# Designing a nanobody against the toxin RelE

Target, the addiction module toxin RelE from Bacteroidota: MRTFATKELEEVKGGIQKFEKLIVQEVCLLDDFEAQISSNPQYLSEYKTILSHMDFIAHGKTLPSTKFRKIKGAKTKVNEYEFKSKQLRVYACSISGGKLVVMGGYKKTQKNDINKFHSLVREYEDYIKLLENKK

Starting nanobody, numbered sequentially along the chain: QVQLQESGGGLVQAGGSLRLSCAASGSISYFSRMDWDRQAPGKQRELVATIFSSGITKYADSVKGRFTISRDNAKNTVYLQMNSLKPEDTAVYYCNAKKFSVLSPSEDYWGQGTQVTVSS

Every structure and effect described here comes from comparing computed models, not from measurement.

## Trial 1

Binder Ile56, in CDR2, grazes target Asp32 and Gln36. What does shortening it with Ile56Val do?

Result: Predicted binding is essentially unchanged, and the starting design remains the parent sequence, on which each trial builds. Val56 still brushes Gln36, suggesting that the missing methyl group contributes little.

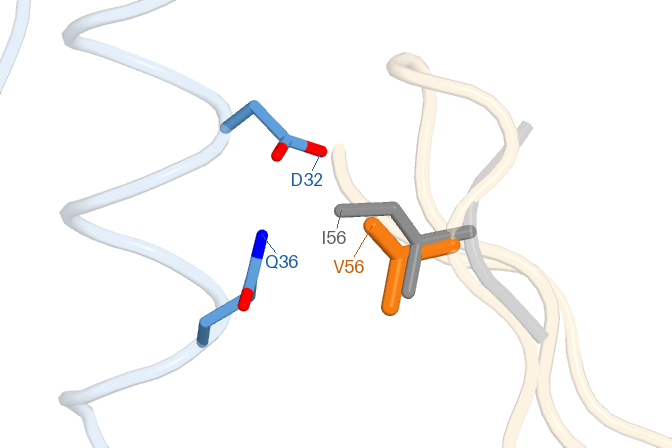
Ile56Val beside target Asp32 and Gln36, with the old side chain gray, the new one orange and target residues blue. Here and below, any dashes link polar atoms that lie close in one sampled model; the text follows the consensus of the predictions, so the two can differ.

## Trial 2

In CDR1, binder Ser32 lightly touches target Ala35. How does Ser32Leu fare?

Result: The mutation is strongly disfavored by the calculation and is dropped. No reliable binding pose emerges, perhaps because a branched, nonpolar side chain fits poorly near target Asp31 and Glu34.

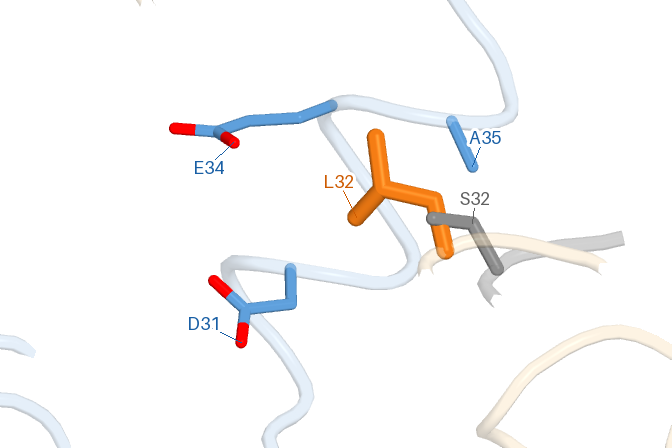
Ser32Leu with target Asp31, Glu34 and Ala35.

## Trial 3

What if the same serine, at the edge of target Ala35, becomes an amide through Ser32Asn?

Result: Predicted binding is improved, and Asn32 joins the parent sequence. It packs against Ala35 and hydrogen-bonds to the backbone of target Asp31, a bond leucine's side chain cannot make and a likely source of the gain. Binder Phe100 also gains target Ala35, binder Val102 trades target Leu51 for Glu34, and binder Leu103 loses target Glu10.

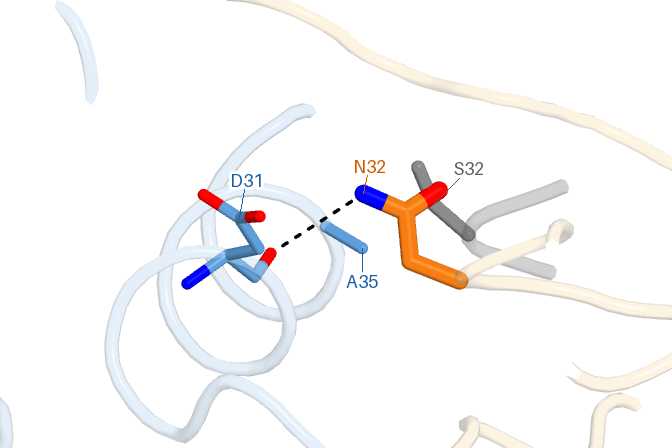
Ser32Asn with target Asp31 and Ala35.

## Trial 4

Binder Arg33, in CDR1, makes only glancing contact with target Ala35 and Ser38. What follows from Arg33Thr?

Result: The predicted effect is strongly negative, so arginine stays. The nanobody can no longer be placed with confidence. Such faint contacts do not explain the loss; arginine may help shape the binding loops.

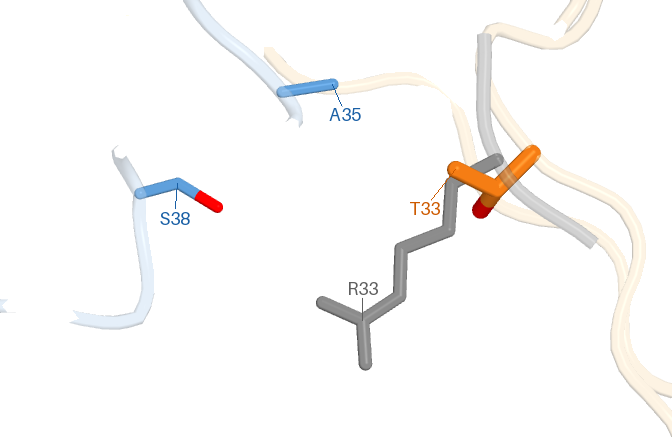
Arg33Thr with target Ala35 and Ser38.

## Trial 5

In CDR3, binder Phe100 rests against target Glu34, Ala35, Ser38 and Leu44. What is the effect of Phe100Ser?

Result: Predicted binding is greatly reduced, and the mutation is discarded. The model finds no dependable pose. Serine is probably too small and polar to cover this helical surface.

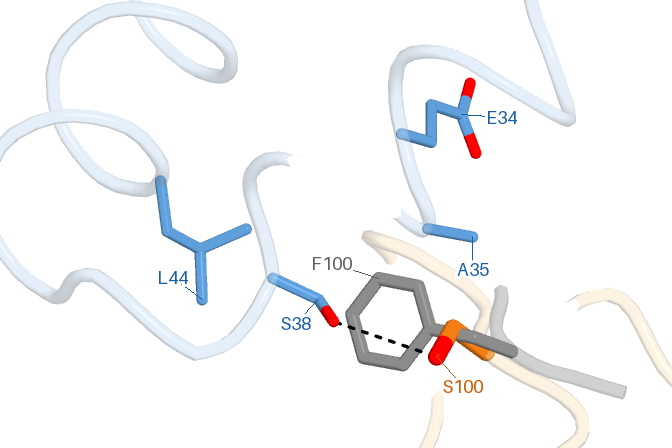
Phe100Ser with target Glu34, Ala35, Ser38 and Leu44.

## Trial 6

Binder Phe52 (CDR2) lies against target Ala35 and Gln36, and binder Leu103 (CDR3) against target Glu11. How do Phe52Tyr and Leu103Phe fare together?

Result: The pair is predicted to weaken binding and is not kept. Tyr52 retains the same partners, while Phe103 adds target Lys48 and Leu51. These contacts do not explain the decline, and neither mutation can be singled out.

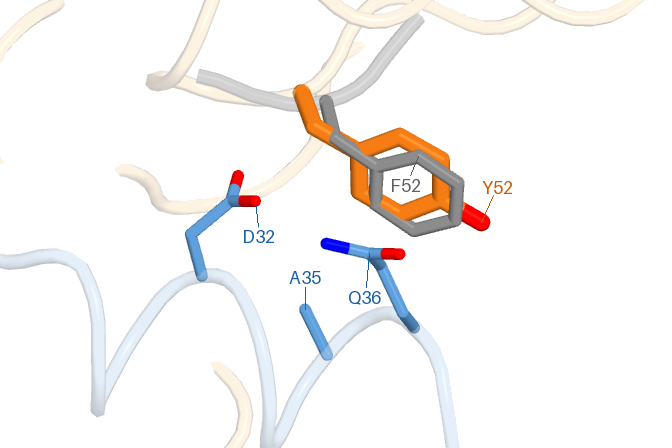
Phe52Tyr with target Asp32, Ala35 and Gln36.

## Trial 7

With binder Leu103 still against target Glu11, what does Leu103Tyr do alone?

Result: The predicted effect is neutral, so leucine stays. Tyr103 reaches target Lys48 and Leu51 as well as Glu11, a reminder that broader contact need not improve a design.

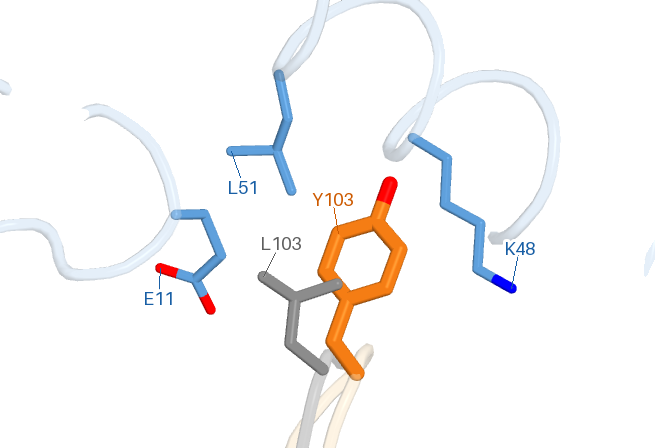
Leu103Tyr with target Glu11, Lys48 and Leu51.

## Trial 8

Binder Ser29 (CDR1) skims target Glu26, while binder Phe100 covers target Glu34, Ala35, Ser38 and Leu44. What happens with Ser29Thr plus Phe100Ile?

Result: The pair is favored by the calculation, and both enter the parent sequence. Thr29 packs against Glu26 and hydrogen-bonds to it. Ile100 keeps only Ala35, but binder Val102 now meets Leu44. Either mutation could supply the gain, though a nonpolar side chain apparently suffices at position 100 without a ring.

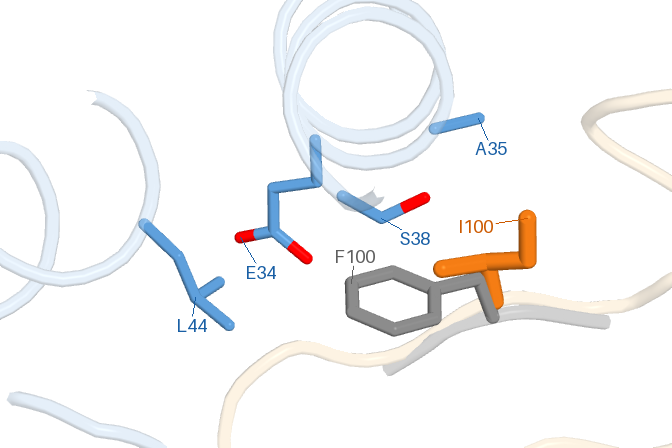
Phe100Ile with target Glu34, Ala35, Ser38 and Leu44.

## Trial 9

Binder Phe52 contacts target Ala35 and Gln36, and binder Leu103 now sits against target Glu11, Lys48 and Leu51. What do Phe52His and Leu103Tyr do together?

Result: They are predicted to weaken binding sharply, and neither is kept. The binding pose becomes uncertain. Since Tyr103 is tolerated in trial 7, the smaller, more polar histidine is the likelier cause, although the parent sequence has since changed.

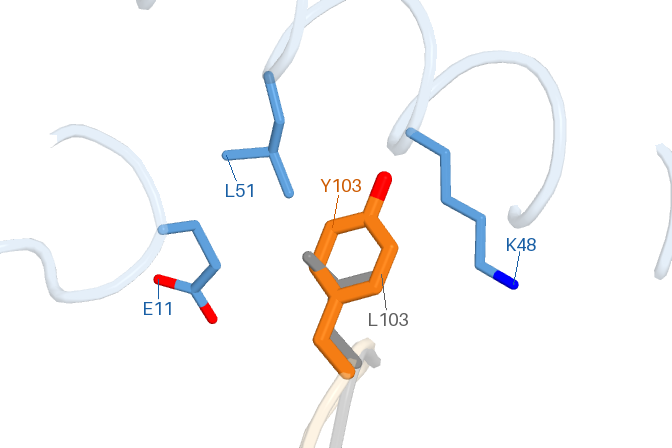
Leu103Tyr with target Glu11, Lys48 and Leu51.

## Trial 10

Binder Ser104, in CDR3, has no consistent partner on the target. What does Ser104Leu change?

Result: The predicted effect is positive, and Leu104 is carried forward. It leans on target Glu11, plausibly using the nonpolar stem of that loop residue. The backbone of binder Val102 also gains a hydrogen bond to target Glu34, which may contribute, while binder Thr29 loses its hydrogen bond to target Glu26.

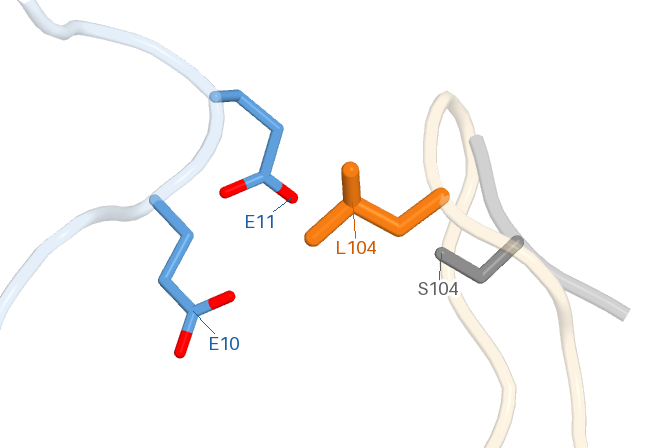
Ser104Leu with target Glu10 and Glu11.

## Trial 11

Binder Phe52 still rests on target Ala35 and Gln36. How does Phe52Tyr fare by itself?

Result: Predicted binding is about the same, and phenylalanine is retained. Tyr52 has the same partners, so the added hydroxyl seems tolerated. This points tentatively to Leu103Phe, or the combination, as the problem in trial 6.

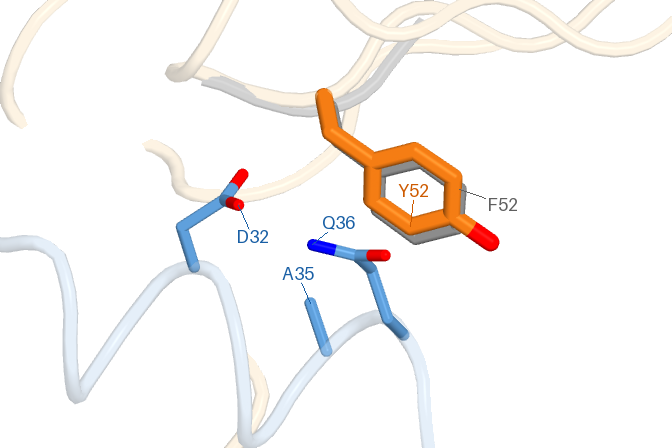
Phe52Tyr with target Asp32, Ala35 and Gln36.

## Trial 12

Binder Ser53, in CDR2, hydrogen-bonds to target Asp32 through both backbone and side chain. What does introducing a positive charge with Ser53Arg do?

Result: The calculation strongly disfavors it, so serine stays. No convincing pose is found. Despite its complementary charge, arginine is probably too long for a spot where a small hydroxyl meets the carboxylate at close range.

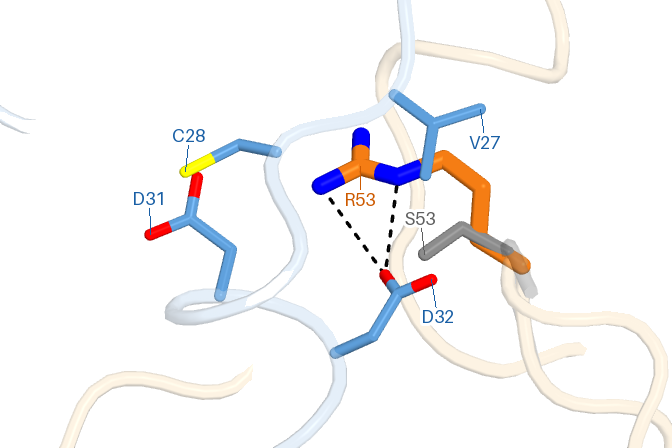
Ser53Arg with target Val27, Cys28, Asp31 and Asp32.

## Trial 13

Binder Ser53 bonds to target Asp32, while binder Leu103 touches target Glu11, Lys48 and Leu51. What comes of Ser53Leu with Leu103Trp?

Result: Predicted binding is much reduced, and both are dropped. The complex cannot be modelled reliably. Leucine lacks serine's hydroxyl and tryptophan may crowd its neighbors, but their effects cannot be separated.

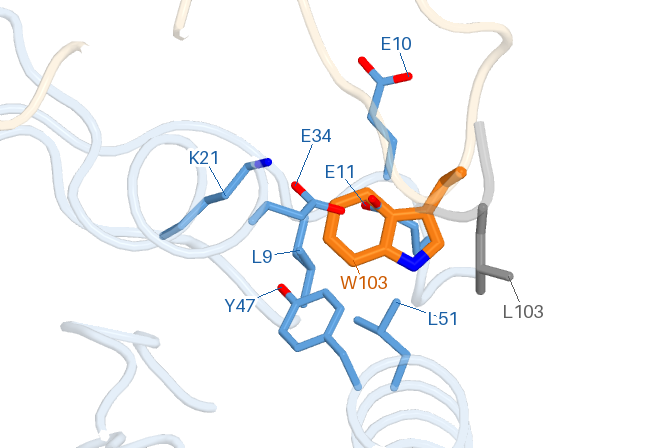
Leu103Trp, with the variant laid onto the parent sequence's pose, among target residues including Glu11, Tyr47 and Leu51.

## Trial 14

What if Ser53Phe alone replaces that serine, the partner of target Asp32?

Result: The predicted effect is large and negative, leaving the parent sequence as it is. No trustworthy pose emerges. Phenylalanine cannot supply the side-chain hydrogen bond, and its bulk may also push the backbone away from Asp32.

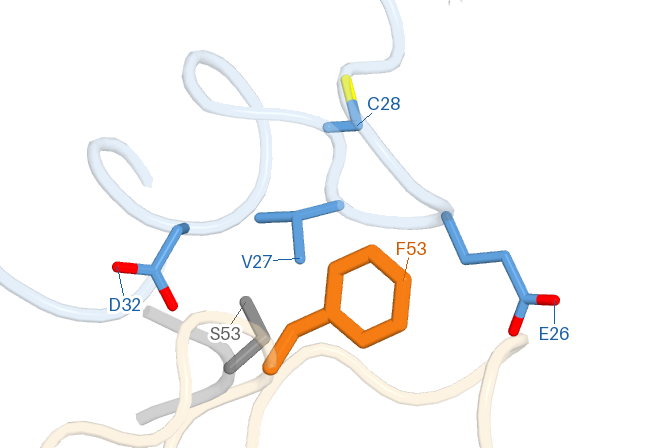
Ser53Phe with target Glu26, Val27, Cys28 and Asp32.

## Trial 15

Like Ser53, binder Ser54 hydrogen-bonds to target Asp32 through backbone and side chain, and it also packs against that residue. How do Ser53Asn and Ser54Arg fare together?

Result: The pair is heavily disfavored by the calculation and is set aside. Asn53 touches target Val27 and Asp32 without hydrogen bonding. Arg54 lies against target Leu29 and Asp32, keeping only its backbone bond. The new packing apparently cannot replace the serines' bonds, though each mutation's share is unknown.

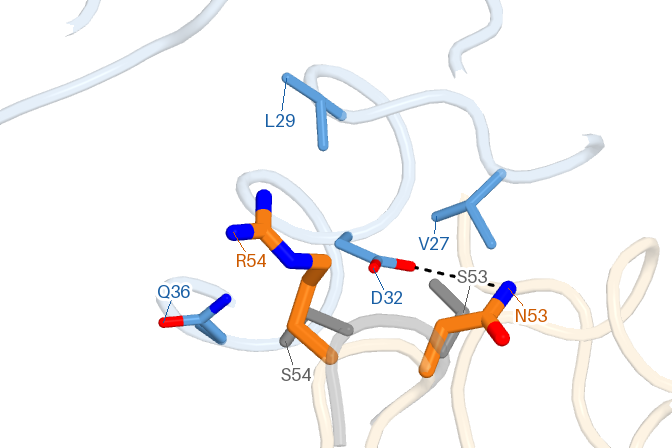
Ser53Asn and Ser54Arg with target Val27, Leu29, Asp32 and Gln36.

## Trial 16

Binder Ile56 just reaches target Gln36. What does the longer side chain of Ile56Met do?

Result: Predicted binding is effectively unchanged, and isoleucine stays. Met56 settles more fully against Gln36, but the similar outcome with valine suggests that this contact matters little.

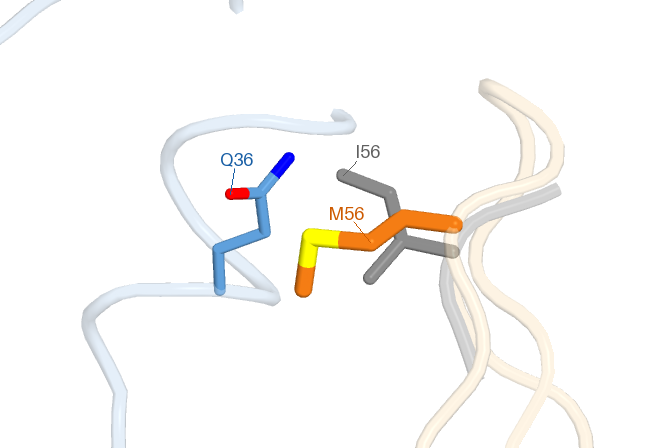
Ile56Met with target Gln36.

## What this target wants from a binder

The best design comes from trial 10 and carries Ser29Thr, Ser32Asn, Phe100Ile and Ser104Leu. Its interface is confidently modelled, and its predicted binding is far better than that of the starting nanobody.

Final sequence: QVQLQESGGGLVQAGGSLRLSCAASGSITYFNRMDWDRQAPGKQRELVATIFSSGITKYADSVKGRFTISRDNAKNTVYLQMNSLKPEDTAVYYCNAKKISVLLPSEDYWGQGTQVTVSS

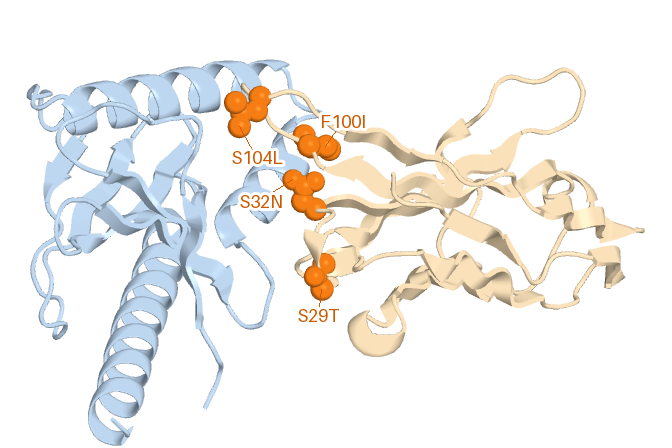
The final complex, with the target pale blue, the binder pale orange and side chains that differ from the start as orange spheres.

In CDR2, the predictions favor small hydrogen-bond donors, Ser53 and Ser54, around target Asp32. Beside them, phenylalanine or tyrosine at position 52 covers target Ala35 and Gln36, while position 56 accepts isoleucine, valine or methionine. In CDR1, they favor Asn32, whose amide reaches the backbone of target Asp31, and keeping Arg33. Thr29 rests on target Glu26, though its own contribution is not isolated.

In CDR3, the predictions favor aliphatic side chains: Ile100 on target Ala35; Val102 on target Glu34, Leu44, Tyr47 and Lys48; Leu103 on target Glu11, Lys48 and Leu51; and Leu104 on target Glu11. Binder Lys99 forms a salt bridge with target Asp31 but lies near the like charge of target Lys7. Neither Lys99 nor Val102 is tested by mutation.

The predictions argue against larger side chains at binder position 53, leucine at 32, threonine at 33, serine at 100 and, less certainly, histidine at 52. Aromatic rings at position 103 bring no predicted gain in any variant tried.